Q: The target is an HDIG domain-containing metalloprotein from Eubacteriales.

Target sequence: MTVEKKLFHVIDDHLLHEKHPSAYLNEISVLPKFEKYPFNMLLDLKKTEQDPFHHPEGDVWNHTMLVIDEAAKRKMESVNPKVFMWAALLHDIGKPAATKLRRGK

Starting minibinder: QRRRRERERRRLERRIARERARFLEALMEISEGDEEIVMAVFEAFENAGFSPEILRMIVDELPPSLQPYVRRVLEEYLRRRQ

Predicted complex (target, then binder):
Amino acid sequence: MTVEKKLFHVIDDHLLHEKHPSAYLNEISVLPKFEKYPFNMLLDLKKTEQDPFHHPEGDVWNHTMLVIDEAAKRKMESVNPKVFMWAALLHDIGKPAATKLRRGK
Amino acid sequence: QRRRRERERRRLERRIARERARFLEALMEISEGDEEIVMAVFEAFENAGFSPEILRMIVDELPPSLQPYVRRVLEEYLRRRQ
């Protein structure tokens, strides 16, 4: 099993079973193995600005970390906790590209 | 002039769809094609503001061998979310 597949499964396990999955995500986000594609697309969230008035947490990564911890409180109420938690982790992955599409007015 | 701007927008849309297709393809590889992961990606992309038209463009930018499977999952996702 490749390093990327092993990392995927550990993330999946933490999302599914941890009360605060953000703790693990923050720890691995600084490791070289997390800088590899496709995980590096999650790291790009650290570079994405938010409106500090409406998002005092600063960047999209920190917002995503709050979202997954809130989702973790409710995941066992979901019909499919795995889909629920992964959608929460990935919810802003498209945000920079969607902004570019709207800019062309 | 109008046709030129429309082609430029379509090129941007295709480039973005291609980037998202590469992300989806990579996540499918590390999850070994897990249907639940594919659905979660589409839910995340739709929540980020991508229309169903763009989601279908994302499928069109995948390798042809993956397109039938992923298109089925996308259309099932779109049906269920109603």
């Amino acid at each position: 099993m490749t390093v990327e597949k092993k990392l995927f499964h550990v993330i999946d396990d933490h999302l599914l079973h941890e009360k605060h999955p953000s703790a693990y995500l923050n720890e691995i986000s600084v490791l070289p193995k997390f800088e590899k594609y496709p995980f590096n697309m999650l790291l790009d969230l650290k570079k994405t600005e938010q409106d500090p008035f409406h998002h005092p947490e600063g960047d999209v990564w920190n917002h995503t970390m709050l979202v997954i911890d809130e989702a973790a409180k409710r995941k066992m109420e979901s019909v499919n906790p795995k889909v629920f938690m992964w959608a929460a982790l990935l919810h802003d992955i498209g945000k920079p590209a969607a902004t570019k599409l709207r800019r062309g007015k | 002039q109008r046709r030129r701007r429309e082609r430029e927008r379509r090129r941007l849309e295709r480039r973005i769809a291609r980037e998202r297709a590469r992300f989806l393809e990579a996540l499918m590889e590390i999850s070994e094609g897990d249907e639940e992961i594919v659905m979660a990606v589409f839910e995340a992309f739709e929540n980020a503001g991508f229309s169903p038209e763009i989601l279908r463009m994302i499928v069109d930018e995948l390798p042809p061998s993956l397109q039938p499977y992923v298109r089925r999952v996308l259309e099932e996702y779109l049906r269920r979310r109603q």

A: All structures and binding effects discussed here are computed, not measured.

Q: The first step changes binder isoleucine 16 to methionine and isoleucine 30 to phenylalanine. Ile16 touches target Ala97 and Leu101, while Ile30 sits among Glu4, Lys5, Phe8, Pro38 and Phe39. What happens?

A: Predicted binding is greatly reduced. Met16 shifts to target Pro96, and Phe30 keeps the same neighbours, possibly crowding them. Neither mutation is kept.

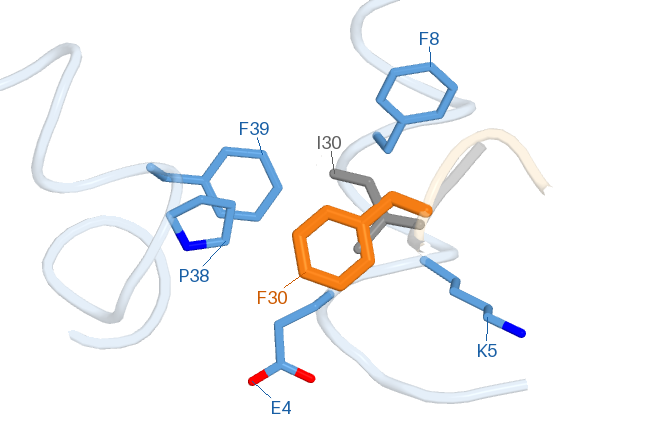
Isoleucine 30 to phenylalanine, old side chain gray and new orange, with target Phe8, Pro38 and Phe39 in blue. The close-ups each come from a single predicted structure, whose polar contacts are dashed; the text counts only contacts that most of the models share.

Q: What about binder aspartate 34 to asparagine, at a salt bridge with target Lys82, and alanine 48 to glycine, against target Gly94?

A: Predicted binding is essentially unchanged, so the parent sequence stays. Both new residues make only faint contact, but binder Glu36 now pairs with target Lys82, which may compensate.

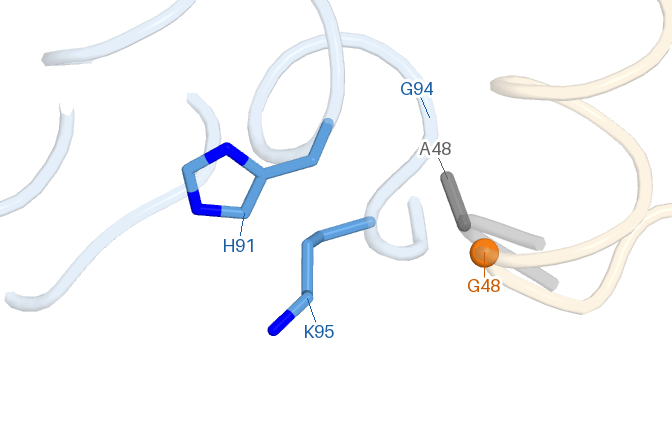
Alanine 48 to glycine, near target His91, Gly94 and Lys95.

Q: Binder Leu27 grazes target Pro38 and Leu90, while binder Glu36 hydrogen-bonds to Asn80 and touches Val83. What comes of leucine 27 to methionine with glutamate 36 to alanine?

A: This is expected to be a much stronger binder and becomes the parent sequence. Met27 reaches target Pro38 and Trp86, Ala36 meets Lys82, and binder Met39 gains Val83. Flexible methionine may fill a gap while small alanine lets the second helix settle, though their effects cannot be separated.

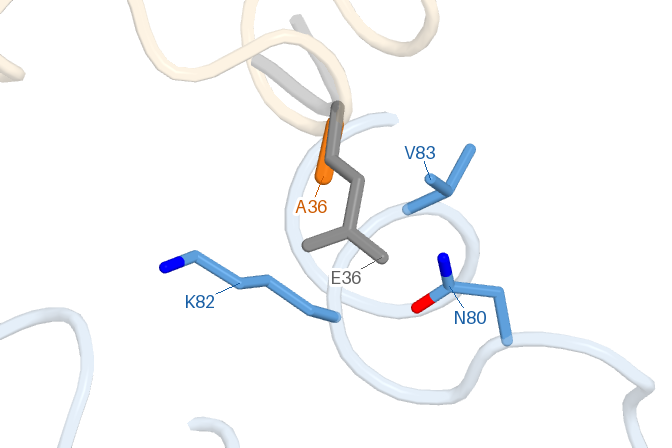
Glutamate 36 to alanine, beside target Asn80, Lys82 and Val83.

Q: Next come binder isoleucine 37 to tyrosine and alanine 44 to glutamine. Ile37 lies against target Phe8, Lys82 and Trp86, and Ala44 against Leu90.

A: Predicted binding falls sharply, and both are dropped. The binder cannot be placed reliably. Larger, more polar side chains probably fit this hydrophobic patch poorly.

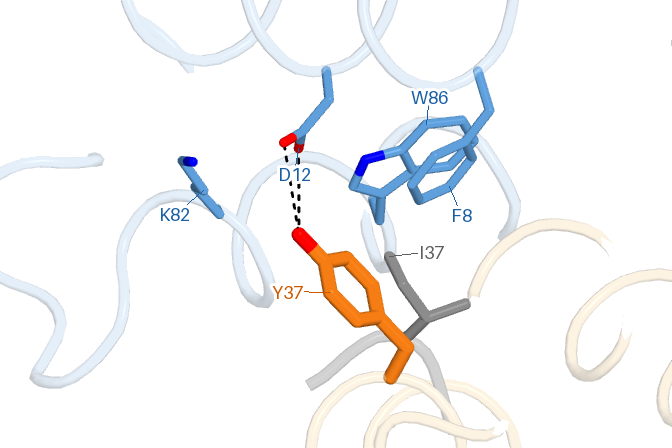
Isoleucine 37 to tyrosine, with target Phe8, Lys82 and Trp86.

Q: And binder alanine 40 to serine with alanine 44 to methionine? Ala40 faces target Val83, Trp86 and Ala87, one turn from Ala44 and its target partner Leu90.

A: The result is expected to be a weaker binder and is set aside. Ser40 hydrogen-bonds to the backbone of target Val83, and Met44 reaches Leu90, His91 and Ile93. Despite these gains, this helix face may prefer small nonpolar residues.

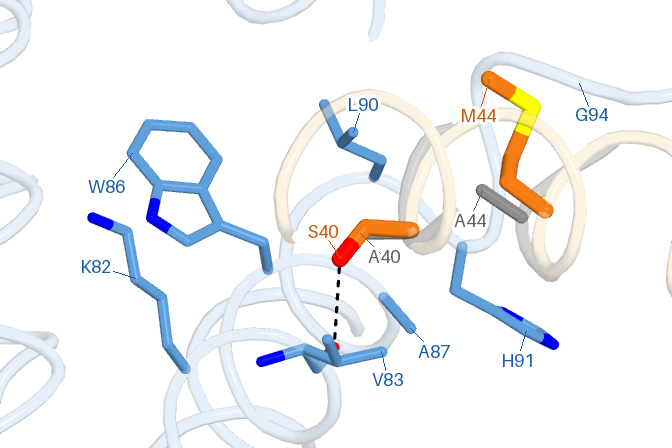
Alanine 40 to serine and alanine 44 to methionine, along target Val83, Trp86 and Leu90.

Q: Suppose alanine 40 to serine instead accompanies binder isoleucine 30 to leucine, where Ile30 contacts target Glu4, Phe8, Pro38 and Phe39.

A: Predicted binding is reduced, so the parent sequence stands. Both positions keep their partners and Leu30 adds target Lys5, but binder Met39 loses Val83. Serine is common to both setbacks, though never tested alone.

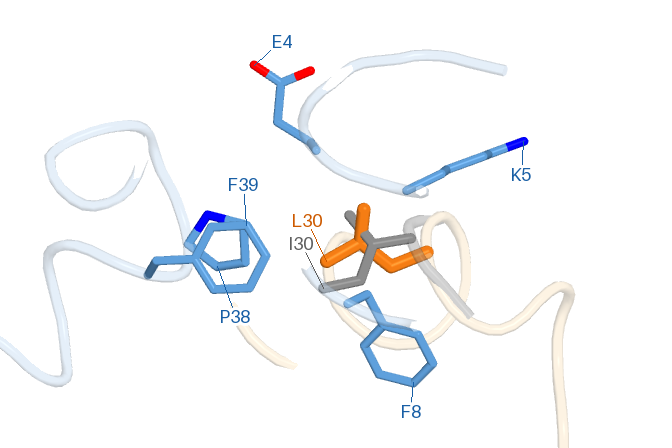
Isoleucine 30 to leucine, among target Phe8, Pro38 and Phe39.

Q: How about binder leucine 12 to proline and alanine 36 to isoleucine? The old residues touch target Leu101 and Lys82, respectively.

A: Predicted binding drops steeply, and neither stays. Pro12 still meets target Leu101 and Ile36 adds Val83, but binder Ile37, Met39 and Ala40 lose contacts. Proline may disturb the first helix, and branched isoleucine may prop the second away.

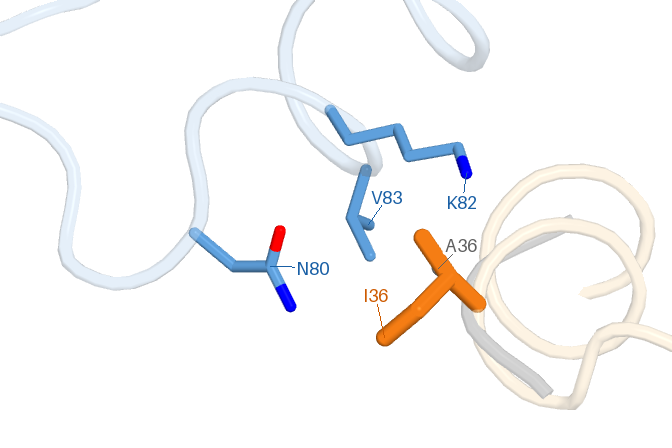
Alanine 36 to isoleucine, beside target Lys82 and Val83.

Q: Binder Glu32, in a loop, forms a salt bridge with target Lys5. What of glutamate 32 to glutamine, plus isoleucine 37 to glutamine beside target Phe8 and Trp86?

A: A much weaker binder is expected, and it is discarded. No dependable binding arrangement emerges. As with tyrosine, this suggests that position 37 needs a compact hydrophobic residue, although the lost charge may also matter.

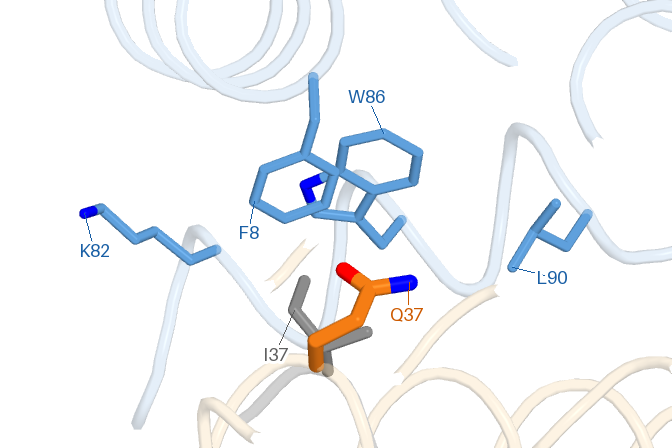
Isoleucine 37 to glutamine, with target Phe8, Trp86 and Leu90.

Q: The next step changes binder arginine 20 to leucine and phenylalanine 45 to tryptophan. Arg20 hydrogen-bonds to the backbone of target Ile93, a residue Phe45 only brushes.

A: Predicted binding is improved, and both enter the parent sequence. Leu20 skims target Ala97, and Trp45 skims Ile93 and Gly94. Binder Leu12 gains target Gly104, while Ile16 loses Ala97. These contacts do not readily explain the gain.

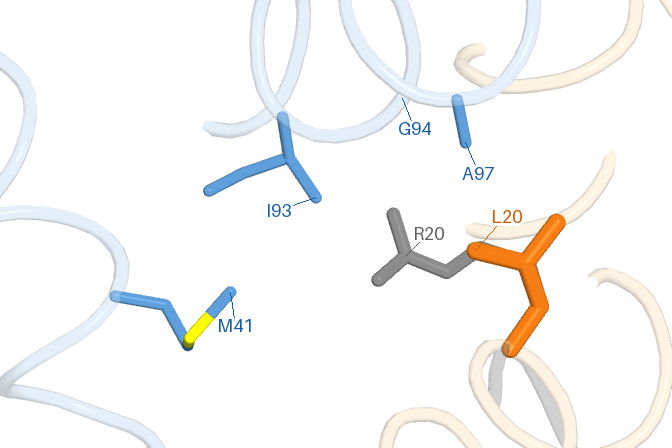
Arginine 20 to leucine, near target Ile93 and Ala97.

Q: What follows from binder alanine 26 to valine, against target Tyr37 and Pro38, and alanine 40 to methionine, against Val83, Trp86 and Ala87?

A: Predicted binding is far weaker, so both alanines remain. Val26 keeps its partners, but Met40 loses target Val83, and binder Asp34 loses its salt bridge. Extra bulk may push the surfaces apart.

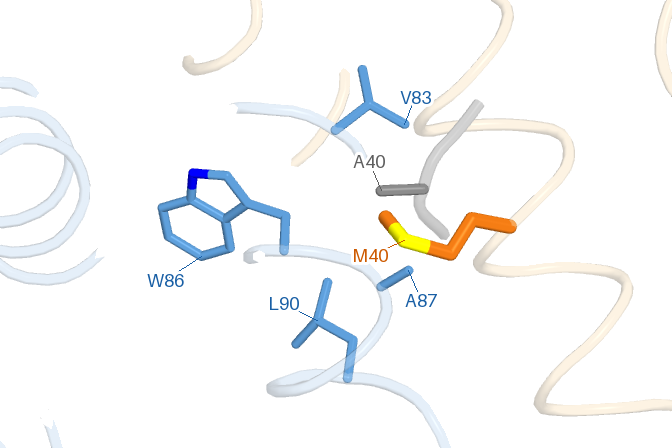
Alanine 40 to methionine, facing target Val83, Trp86 and Ala87.

Q: Now take binder glutamate 13 to alanine, tryptophan 45 to phenylalanine and phenylalanine 50 to leucine. Glu13 touches target Leu101, Trp45 grazes Ile93 and Gly94, and loop residue Phe50 covers Gly94, Ala97, Ala98 and Leu101.

A: This is expected to be a stronger binder, and all three carry forward. Ala13 makes little contact, Phe45 sits more firmly on target Ile93 and Gly94, and Leu50 holds Ala97 and Ala98. Binder Ile16 and Leu20 also settle onto Ala97, suggesting that smaller side chains allow a closer fit.

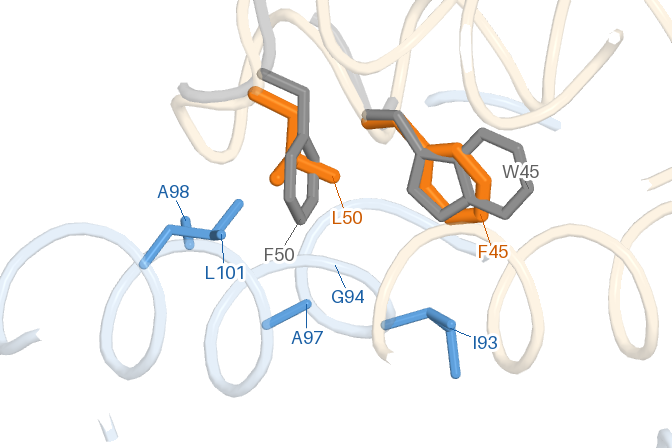
Phenylalanine 50 to leucine and tryptophan 45 to phenylalanine, with target Ile93, Gly94, Ala97 and Ala98.

Q: Binder Phe23 contacts target Tyr37, Pro38, Met41 and Ile93, and its backbone hydrogen-bonds to Tyr37. How does phenylalanine 23 to tyrosine fare with phenylalanine 45 to leucine, beside target Ile93 and Gly94?

A: Predicted binding is reduced, and both phenylalanines stay. Tyr23 preserves the contacts, but Leu45 loses target Gly94, and binder Leu12 and Leu20 lose their hold. Leucine may cover this surface less well, or the added hydroxyl may be costly to bury.

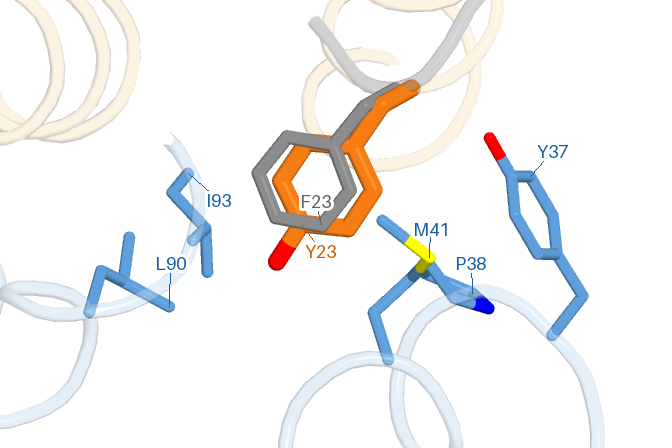
Phenylalanine 23 to tyrosine, among target Tyr37, Met41 and Ile93.

Q: Consider binder leucine 12 to glutamine, phenylalanine 23 to valine and alanine 26 to leucine. Leu12 now touches target Gly104 and Lys105, and the other two share Tyr37 and Pro38.

A: Predicted binding is greatly reduced, and none is kept. The modelled placement is too uncertain to give contacts. Removing the ring while enlarging its neighbour plausibly spoils the shape match.

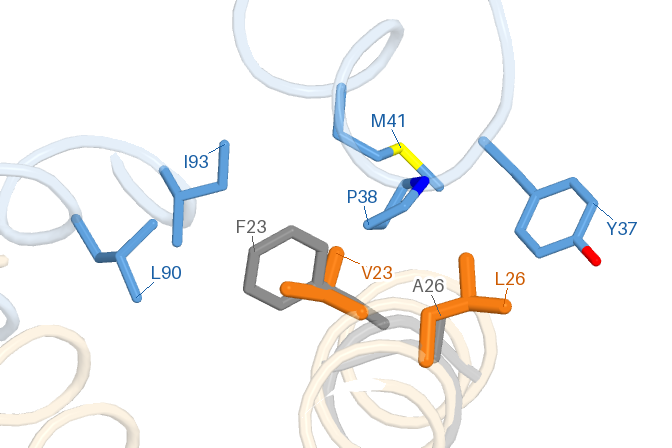
Phenylalanine 23 to valine and alanine 26 to leucine, by target Tyr37, Pro38 and Met41.

Q: On that same binder helix, what about leucine 12 to glycine, leucine 20 to lysine and phenylalanine 23 to leucine? Leu20 rests on target Ala97, and the others sit as before.

A: This is expected to bind much more weakly, so the parent sequence holds. Gly12 has no lasting contact, Lys20 hydrogen-bonds to the target backbone at Ile93 and Lys95, and Leu23 loses Tyr37 and Pro38. The new bonds apparently cannot offset lost packing, and glycine may loosen the helix.

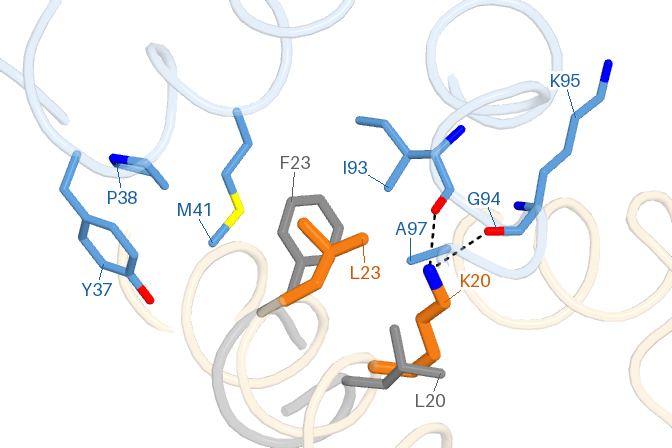
Phenylalanine 23 to leucine and leucine 20 to lysine, with target Tyr37, Ile93 and Lys95.

Q: And binder leucine 12 to glutamate, by target Gly104 and Lys105, with alanine 48 to tyrosine, by Gly94 and Lys95?

A: A large loss of binding is predicted, and both are dropped. Glu12 only brushes target Leu101. Tyr48 adds target Ala98, but binder Phe45 loses Gly94 and Leu50 loses Ala97, as though the ring displaces its neighbours.

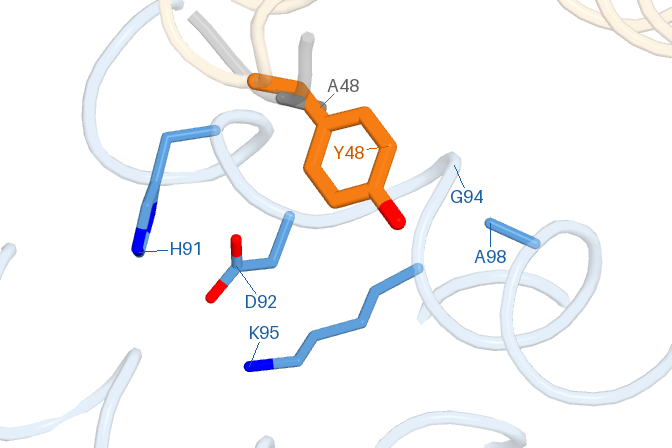
Alanine 48 to tyrosine, near target Gly94, Lys95 and Ala98.

Q: Another step pairs binder alanine 36 to tyrosine, at target Lys82, with phenylalanine 45 to leucine, at Ile93 and Gly94.

A: Predicted binding falls markedly, so neither is adopted. Tyr36 reaches target Phe8 and Trp86 and hydrogen-bonds to Asp12, yet binder Asp34 loses its salt bridge and Leu45 makes scant contact. This fits a preference for a small residue at 36, although Leu45 may contribute.

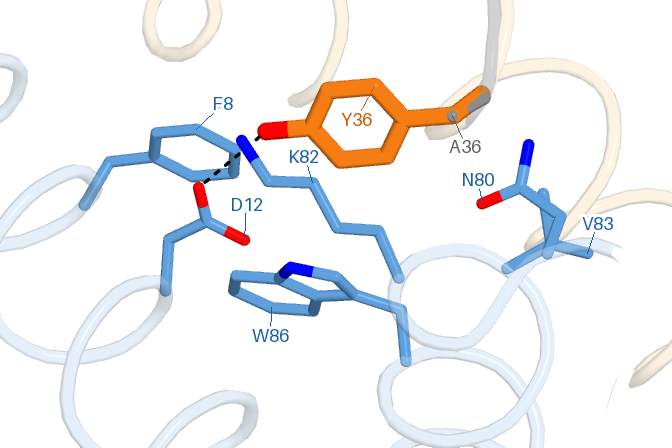
Alanine 36 to tyrosine, with target Phe8, Asp12, Lys82 and Trp86.

Q: What about binder serine 31 to valine and, in the third helix, isoleucine 54 to leucine? The originals touch target Phe8 and Leu101, respectively.

A: A far weaker binder is expected, and the parent sequence stays. Val31 leaves target Phe8 and merely grazes Lys82 and Val83, while Leu54 loosens from Leu101. Binder Phe23 and Met27 lose target Pro38, suggesting that the whole binder shifts.

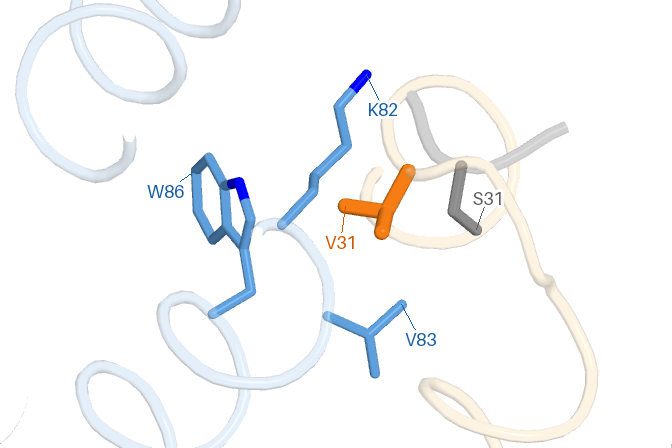
Serine 31 to valine, with the old binder overlaid on the new pose, near target Lys82, Val83 and Trp86.

Q: How do binder leucine 12 to tyrosine, glutamate 32 to aspartate and methionine 39 to isoleucine fare? Leu12 meets target Gly104 and Lys105, Glu32 meets Lys5, and Met39 meets Val83.

A: Predicted binding is about the same, and they are not carried forward. Tyr12 touches target Lys100 and Gly104, Asp32 forms a salt bridge with Lys5, and Ile39 retains Val83. Each seems to do much the same job as its predecessor.

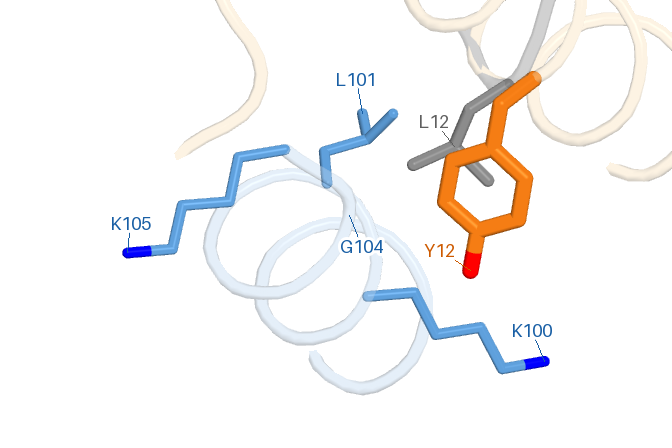
Leucine 12 to tyrosine, near target Lys100, Gly104 and Lys105.

Q: Which design is best overall?

A: It combines glutamate 13 to alanine, arginine 20 to leucine, leucine 27 to methionine, glutamate 36 to alanine and phenylalanine 50 to leucine, with Phe45 restored. Its interface is confidently modelled, and it is expected to be a much stronger binder than the start.

Final sequence: QRRRRERERRRLARRIARELARFLEAMMEISEGDEAIVMAVFEAFENAGLSPEILRMIVDELPPSLQPYVRRVLEEYLRRRQ

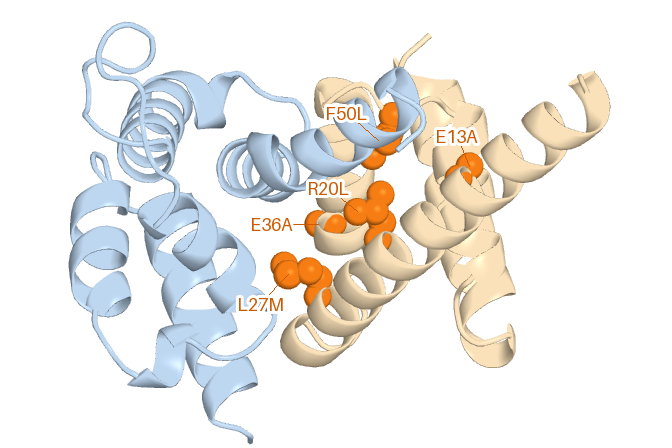
The final complex, target pale blue and binder pale orange, with side chains that differ from the start as orange spheres.

Q: So what does this target want from a binder?

A: The predictions favor a close, mostly hydrophobic fit, though mutations come in groups, so each preference is an inference. On the binder's first helix, that means aromatic Phe23 by target Tyr37 and Ile93, flexible Met27 between Pro38 and Trp86, and branched Ile30 beside Phe8. On the second, it means Ile37 against target Phe8 and Trp86, and Phe45 over Ile93 and Gly94. Medium-sized leucines at binder positions 20 and 50 suit target Ala97.

They also favor small residues where the surfaces meet closely: alanine at binder positions 26, 36, 40, 44 and 48, and serine at 31. Conservative changes at 32, 34 and 39 appear tolerated, as do tyrosine at 12 and glycine at 48. They disfavor bulk at the small positions, polar groups at 37 and loss of the rings at 23 or 45, even when the design gains a hydrogen bond.